# Minibinder mutants against a Hermetia illucens RNase H-like domain

The target was the reverse transcriptase/retrotransposon-derived protein RNase H-like domain-containing protein of Hermetia illucens.

Target sequence: MLHGWKKSVSEIHLLRALTISRYVFDSPHQVEKQLHICADASPKAYGSVAYIRSRNLDENIRISFLYAKSRLAPIRDKRITLPKMELCADLEAARMRCYLVEKLRVKFDSIYLWTDSKITLYWIRSSKFQKDVFVYNRVQEIQ

Starting minibinder: GEKFKFVLSDEAAQALFNLFKDFFSRSADLVEKNSDKSDEELQKEFDSSKDNLYKIFLKNAEENDELTEEEFIESLKKKIDALLS

Here is the predicted structure of the unmutated complex.
Amino acid sequence: MLHGWKKSVSEIHLLRALTISRYVFDSPHQVEKQLHICADASPKAYGSVAYIRSRNLDENIRISFLYAKSRLAPIRDKRITLPKMELCADLEAARMRCYLVEKLRVKFDSIYLWTDSKITLYWIRSSKFQKDVFVYNRVQEIQ
Amino acid sequence: GEKFKFVLSDEAAQALFNLFKDFFSRSADLVEKNSDKSDEELQKEFDSSKDNLYKIFLKNAEENDELTEEEFIESLKKKIDALLS
């Protein structure tokens, strides 16, 4: 039974996220809170970074790191194209958004997911069936 | 979620986006230069680079209470460059 081990690993990750949340949200002067998640890929790595952009009563802007997840690409296996790597990053960003919104229970005024990939934006926004199973499955989960 | 969207970056978000791209690309390059290690060991090293990014952000936020958004991003860039030099 892996009950204790898996619970322990999951709880440590959750406690870390909650601790970061308290530091980020303890400012009594915040009038607007935005969640930003950047998705990016290169031939070597893909991943997502979440930060909070908050605006205070005096109109000062604060940017606070919240969470990141990234993975090295299988550099010794060149079968995955750059647009597919970028789609993996977009999927991680979508999953990260769901995770953070659920666990932090913070009301964000806006949530923005960023990519500079026009190809993956086309796939995500399209209603057309994607013949490539890799693309189809990931777009379905993001949508 | 009606506020959930994938977008192309605006100016300030573009700057942060580019910083994160640069940080992860350079971190991946550094990890790959130690090619004696298994893929699992390389992934652990790459995962730990995120802790350094967190520490840099936390320090930058503590030091820069009155900076404009652009000044904050530039200060962050300098710390990232120092870490990865």

All structures and binding changes described here were predicted by computer, not measured in the lab.

## D10R/Y54N

With D10R/Y54N, the modelled interface deteriorated relative to the starting design, which served as the current lead. Binder Asp10, in a loop, had rested on target Trp114, and Tyr54, in helix 2, on target Ile20 and Phe65. The mutant could not be placed reliably, so the effects of reversing a charge and removing a ring could not be separated.

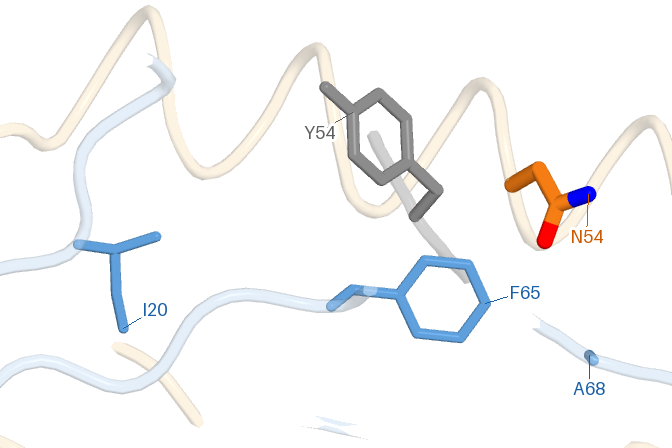
Y54N near target Ile20, Phe65 and Ala68, with the old side chain gray, the new one orange and target residues blue. In every panel, a dashed line is a polar contact in that particular model; some don't hold up in repeat predictions, and the text doesn't count them.

## F46L

F46L was expected to hurt binding. In helix 2, binder Phe46 had covered target Ala45, Ser70, Arg71 and Leu72. No dependable pose emerged with leucine, which is hydrophobic but probably lacked the broad, flat face needed to span this patch.

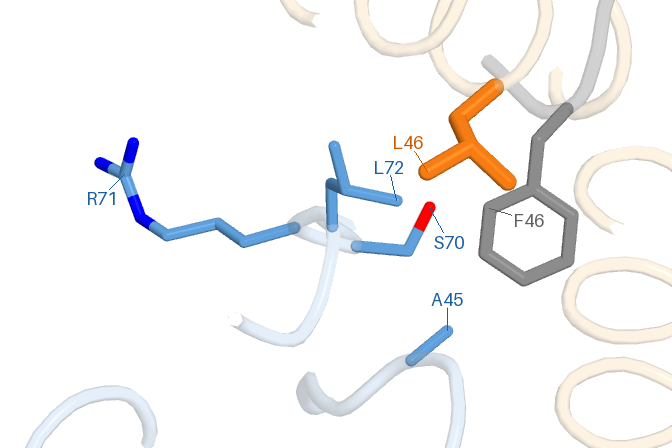
F46L with target Ala45, Ser70, Arg71 and Leu72.

## K21Q

The modelled interface deteriorated sharply with K21Q. Binder Lys21, in helix 1, had lain against target Asp40 and formed a salt bridge with target Asp116. The mutant's placement was uncertain, but glutamine is neutral, and losing a positive charge beside these acids was the likely cost.

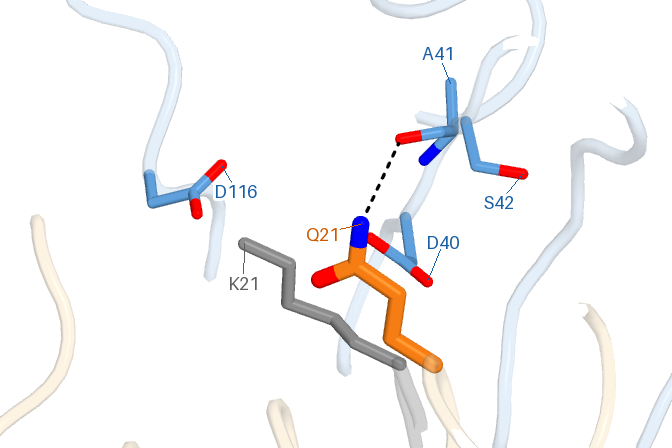
K21Q with target Asp40, Ala41, Ser42 and Asp116.

## K3N/Y54L

K3N/Y54L was expected to hurt considerably. Binder Lys3, in the N-terminal loop, had only grazed target Ile111, while binder Tyr54 had met target Ile20 and Phe65. Leucine kept position 54 hydrophobic, yet no reliable complex resulted, and the contacts did not reveal which replacement mattered.

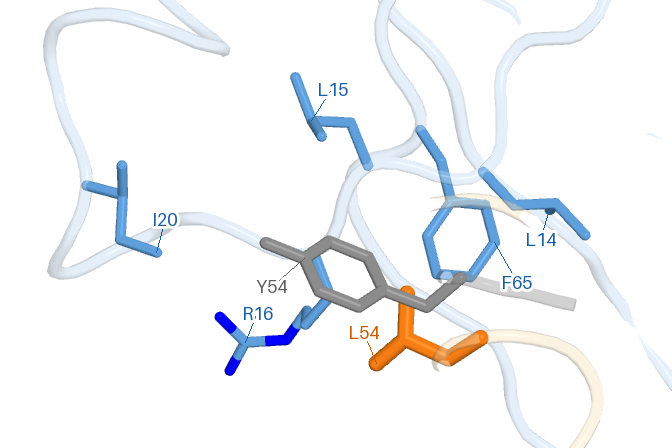
Y54L with target Leu14, Leu15, Arg16, Ile20 and Phe65.

## L16I/A28M

For L16I/A28M, both in helix 1, the modelled interface deteriorated and the pose became uncertain. Binder Leu16 had sat against target Tyr51 and Ile63, and binder Ala28 just within reach of target Lys44, Ala45 and Leu72. Isoleucine's branch near the backbone or methionine's extra length could have disturbed the fit.

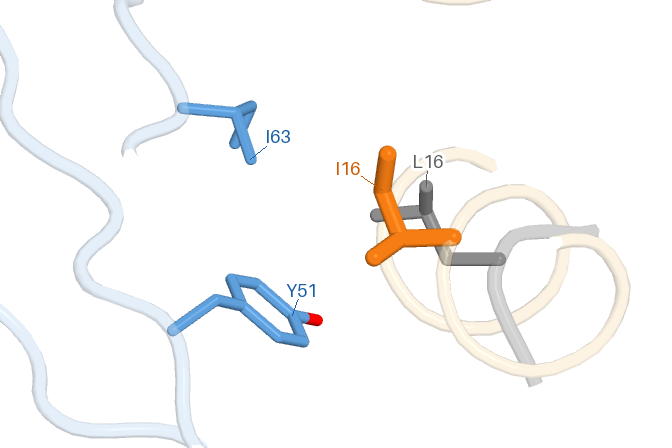
L16I with target Tyr51 and Ile63.

## L53V

L53V was expected to hurt badly. Binder Leu53 had reached from helix 2 to target Phe65. The mutant gave no trustworthy pose, but valine is shorter and less suited to helices, so it may have fallen short of the ring or unsettled the helix.

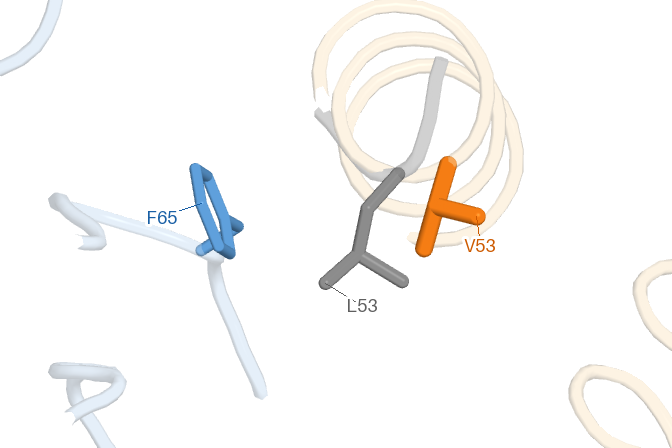
L53V, laid onto the earlier design's pose, with target Phe65.

## E32D/F57Y/L67F

The modelled interface deteriorated under E32D/F57Y/L67F. Binder Glu32 had formed a salt bridge with target Lys44, binder Phe57 had leaned on target Phe65, and binder Leu67 had brushed target Ile61. Without a credible pose, the shorter acid, added hydroxyl and bulkier loop residue all remained possible causes.

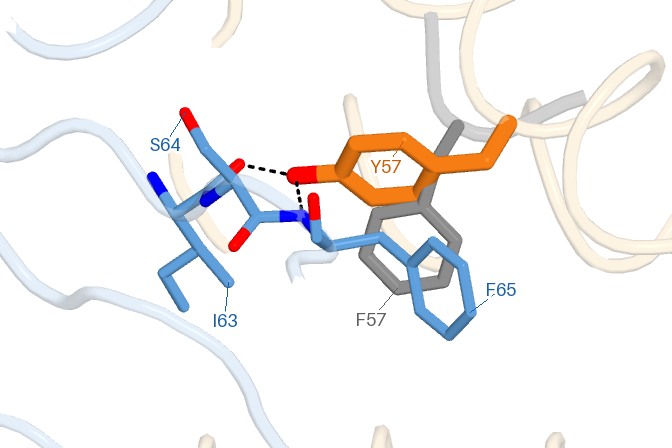
F57Y with target Ile63, Ser64 and Phe65.

## S9P

S9P was expected to help greatly, and the mutant became the current lead. Binder Ser9, in the loop before helix 1, had scarcely met target Trp114 and Thr115, whereas proline settled against both and against target Asp116. Binder Phe6 also gained target Ala93, although binder Lys5 lost its backbone hydrogen bond to target Leu113 and binder Glu32 eased away from target Lys44. Proline probably supplied nonpolar surface while stiffening the loop in a suitable shape.

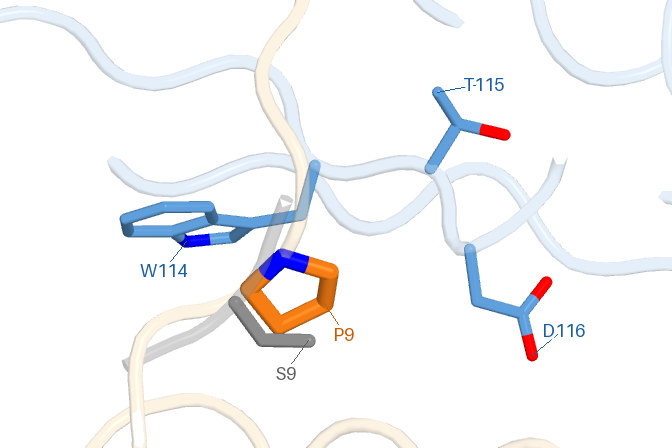
S9P with target Trp114, Thr115 and Asp116.

## F4L/P9S/F72Y

With F4L/P9S/F72Y, the modelled interface deteriorated severely and no convincing pose remained. Binder Phe4 had contacted target Ala94, Arg97 and Leu113, and binder Phe72, in helix 3, target Ile63. Undoing the proline plausibly contributed, though the smaller residue at 4 and the hydroxyl at 72 could also have played a part.

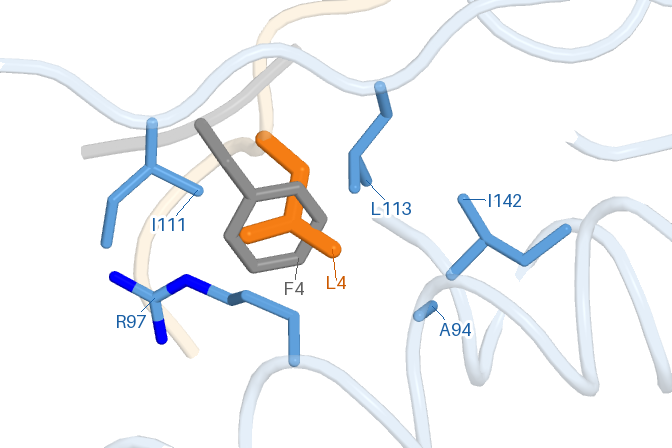
F4L with target Ala94, Arg97, Ile111, Leu113 and Ile142.

## A28W/F72E

A28W/F72E was expected to hurt substantially. Where binder Ala28 had made little contact, tryptophan pressed against target Ala41, Ser42, Ala45 and Tyr46 and hydrogen-bonded to target Ser70. Binder Glu72 kept the phenylalanine's contact with target Ile63, bonded to its backbone and reached target Arg62.

However, binder Phe20, Phe24 and Asp29 lost their packing against target Cys38, Ser70 and Lys44, respectively. The large ring may have displaced helix 1, and an acid may have been a poor partner for target Ile63.

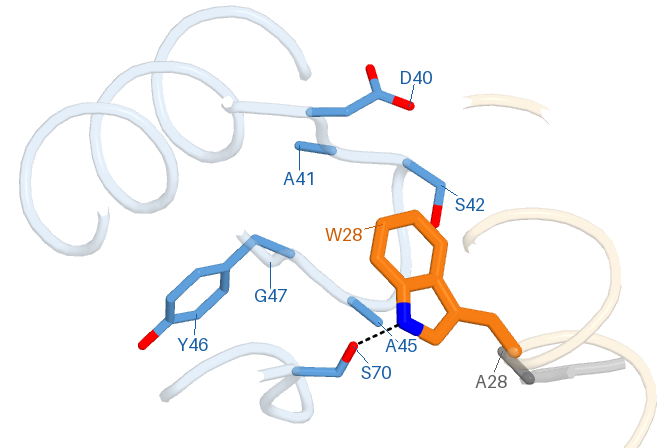
A28W with target Asp40, Ala41, Ser42, Ala45, Tyr46, Gly47 and Ser70.

## K5E/D47R/L53F

The modelled interface deteriorated markedly with K5E/D47R/L53F, leaving the pose unresolved. Binder Lys5 and Asp47 had been marginal neighbors of target Leu113 and Ser70, while binder Leu53 had fitted against target Val49 and Phe65. Phenylalanine might have crowded that spot, but the charge reversals prevented a firm assignment.

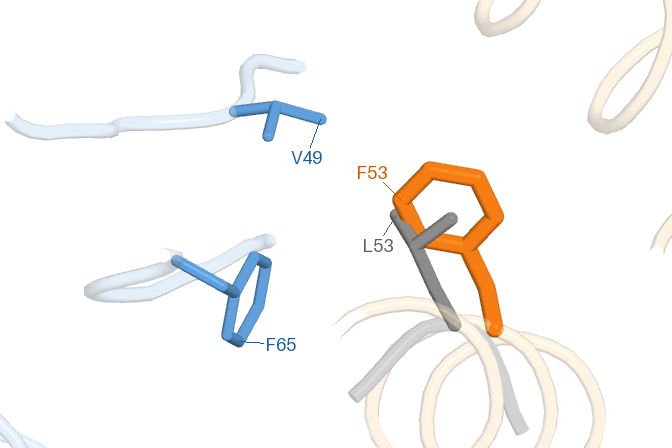
L53F with target Val49 and Phe65.

## F6L/L8Y/F20Y

F6L/L8Y/F20Y was expected to hurt heavily. Binder Phe6 had occupied a pocket lined by target Asp90, Ala93, Leu113, Thr115, Ile124 and Ile142. Leucine instead took over binder Leu8's former partners, target Asp116, Lys118 and Leu121. Binder Tyr8 moved to target Trp114, and binder Phe4 entered the vacated pocket.

The loop thus appeared to slip out of register, and binder Val7 lost its backbone bond to target Leu113. In helix 1, binder Tyr20 kept target Val49 but lost the phenylalanine's contacts with target Cys38 and Tyr51.

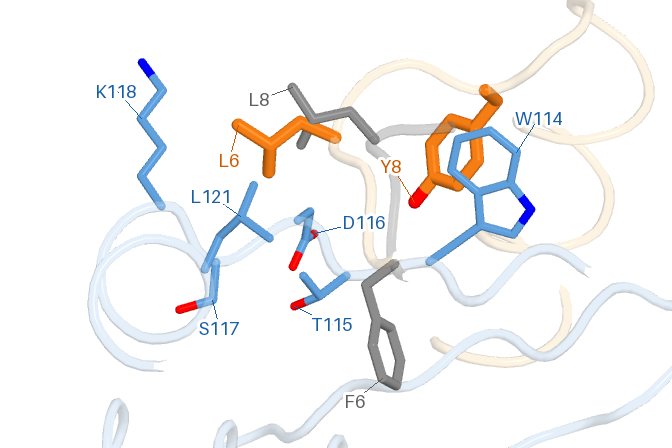
F6L/L8Y, with the old binder laid onto the new pose, near target Trp114, Thr115, Asp116, Lys118 and Leu121.

## A12D/E32M

With A12D/E32M the modelled interface improved, and both replacements joined S9P in the current lead. Binder position 12 had no steady partner before or after. At the end of helix 1, binder Glu32 had only skirted target Lys44, Leu72 and Ile75, whereas methionine lay against Lys44 and Ile75. A flexible nonpolar chain plausibly suited this spot, though it was not tested alone. Elsewhere, binder Asp10 gained target Trp114 and binder Leu53 lost target Val49.

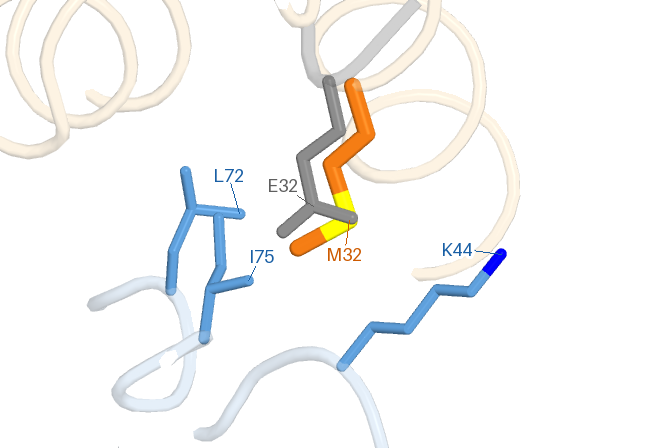
E32M with target Lys44, Leu72 and Ile75.

## F6Y/Q43N/F72M

F6Y/Q43N/F72M was expected to hurt a great deal, and its pose was unreliable. Tyrosine added a hydroxyl to binder Phe6, whose pocket was largely nonpolar. Asparagine shortened binder Gln43, which had hydrogen-bonded to the backbone of target Ser70 and Leu72. Methionine removed the binder ring that had met target Ile63. Any of these could have been responsible.

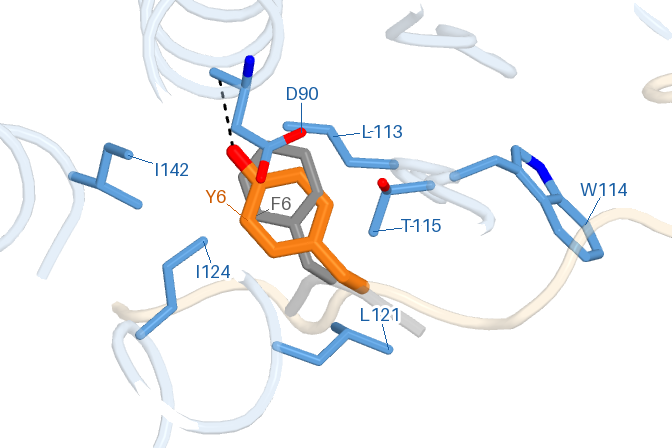
F6Y with target Asp90, Leu113, Trp114, Thr115, Leu121, Ile124 and Ile142.

## F4Y/F6V/F57S

The modelled interface deteriorated steeply with F4Y/F6V/F57S. Binder Tyr4 kept target Arg97, added target Ile111 and Leu113, and bonded to the backbone of target Ile142, while binder Lys5 gained backbone bonds. But binder Val6 no longer reached target Asp90, Ala93, Thr115 or Ile142, and binder Ser57 offered target Phe65 less surface than a ring had. Binder Lys21 also lost a salt bridge to target Asp40. These losses apparently outweighed the new bonds.

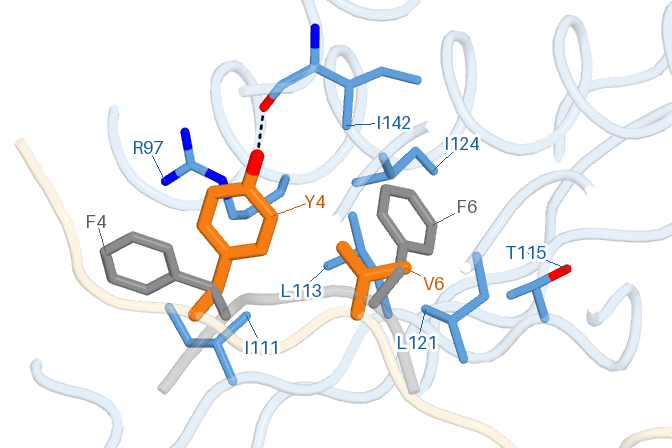
F4Y/F6V with target Arg97, Ile111, Leu113, Thr115, Leu121, Ile124 and Ile142.

## F4D/V31P/F46Y

F4D/V31P/F46Y was expected to hurt strongly. Binder Asp4 lost the phenylalanine's contact with target Arg97, despite its complementary charge. Binder Pro31 gave up valine's faint contact with target Leu72 and may have distorted helix 1. Binder Tyr46 retained the old ring's partners and added a hydrogen bond to target Ser70, while binder Lys50 lost target Ala68. The tyrosine's own effect remained unknown.

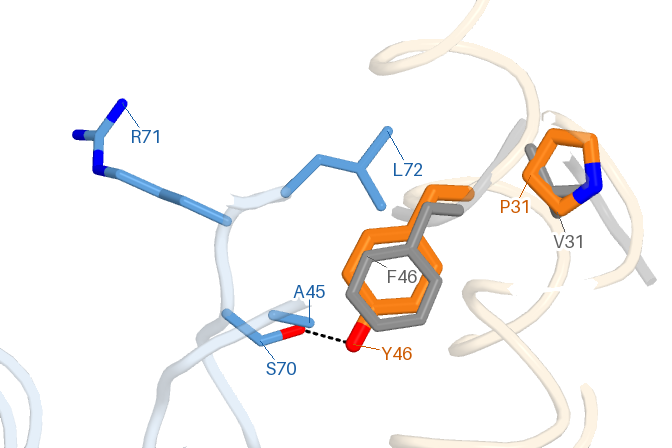
V31P/F46Y with target Ala45, Ser70, Arg71 and Leu72.

## F17M/F20R/D51E

Under F17M/F20R/D51E, the modelled interface deteriorated drastically, with no reliable pose. Binder Phe17 had covered target Cys38 through Asp40 and Trp114 through Asp116, and binder Phe20 had met target Cys38, Val49 and Tyr51. Losing both rings and bringing a charge onto this largely nonpolar strand surface probably hurt. Lengthening binder Asp51 might also have disturbed its bonds to target His13 and Arg16.

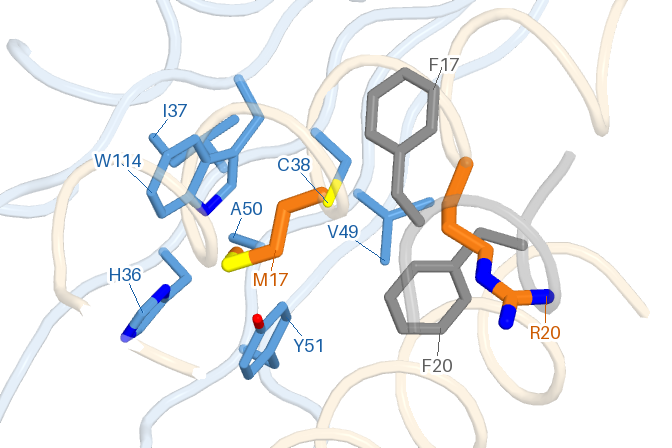
F17M/F20R, laid onto the earlier design's pose, near target Cys38, Val49, Tyr51 and Trp114.

## P9L/F46M

P9L/F46M was expected to hurt severely. Binder Leu9 kept target Asp116 and gained a backbone bond to target Thr115, but lost proline's contact with target Trp114. Binder Met46 held only target Leu72, giving up Ala45, Ser70 and Arg71, and binder Glu69 lost target Ile61. The result fitted the earlier single replacements, which had favored Pro9 and Phe46.

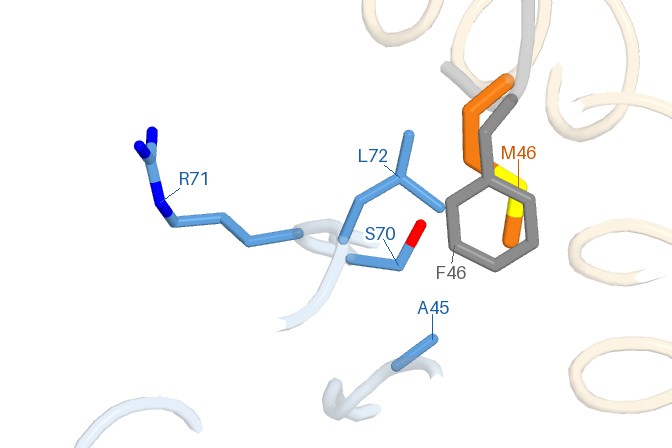
F46M with target Ala45, Ser70, Arg71 and Leu72.

## V7F/L8K/Y54N

The modelled interface improved with V7F/L8K/Y54N, making this mutant the current lead. Binder Phe7 preserved valine's backbone bonds to target Leu113 and Thr115 and presented an aromatic ring to target Trp114. Binder Lys8 lost leucine's contact with target Asp116 but kept Leu121 and Lys118, despite the latter's like charge. Binder Asn54 retained target Phe65 and lost Ile20.

Nearby, binder Lys3 gained target Gln143, and binder Phe4 gained packing and a backbone bond with target Ile142. A better-seated N-terminal loop may explain the gain, though no replacement was isolated. Y54N had also appeared in the unfavorable first mutant, so that loss did not make Tyr54 indispensable.

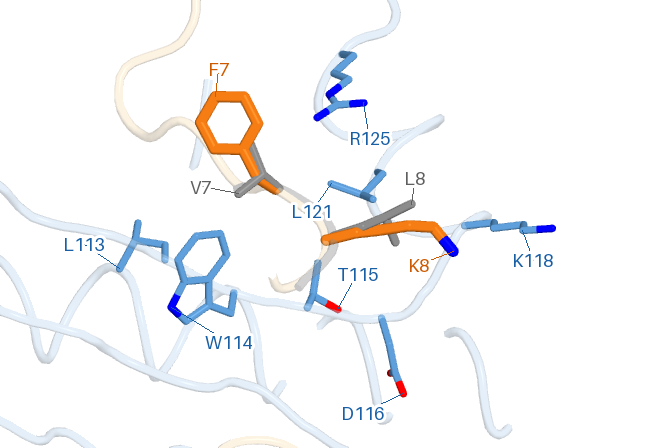
V7F/L8K with target Leu113, Trp114, Thr115, Asp116, Lys118, Leu121 and Arg125.

## The final design

The best design carried V7F/L8K/S9P/A12D/E32M/Y54N. Its interface was confidently modelled and was predicted to be far better than the starting one.

Final sequence: GEKFKFFKPDEDAQALFNLFKDFFSRSADLVMKNSDKSDEELQKEFDSSKDNLNKIFLKNAEENDELTEEEFIESLKKKIDALLS

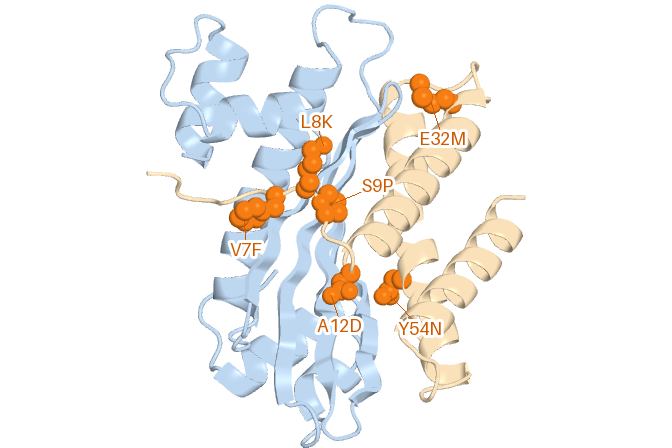
The final complex, with the target pale blue, the binder pale orange and side chains that differ from the start as orange spheres.

## What the predictions favored

The predictions favored an extended binder loop paired through its backbone with target Leu113 and Thr115, with Phe4 near target Arg97 and Ile142 and Phe6 filling the adjacent pocket. Across the target's strands, they favored nonpolar binder residues, with Leu16, Phe17 and Phe20 from helix 1 and Phe72 on target Ile63. Support for these came from contacts and combined mutants.

Single replacements gave the clearest preferences: a rigid proline at binder position 9, a positive lysine at 21 beside target Asp40 and Asp116, a broad ring at 46 near target Ser70 and Leu72, and leucine's reach at 53 toward target Phe65. Binder Met32 and Phe7 were promising, and positions 8, 12 and 54 accepted polar residues in favorable combinations.

The predictions argued against shrinking the aromatic anchors at 6, 17, 20 and 46, neutralizing Lys21, or placing charges on the nonpolar strand surface. New hydrogen bonds or added bulk did not rescue mutants that gave up established packing.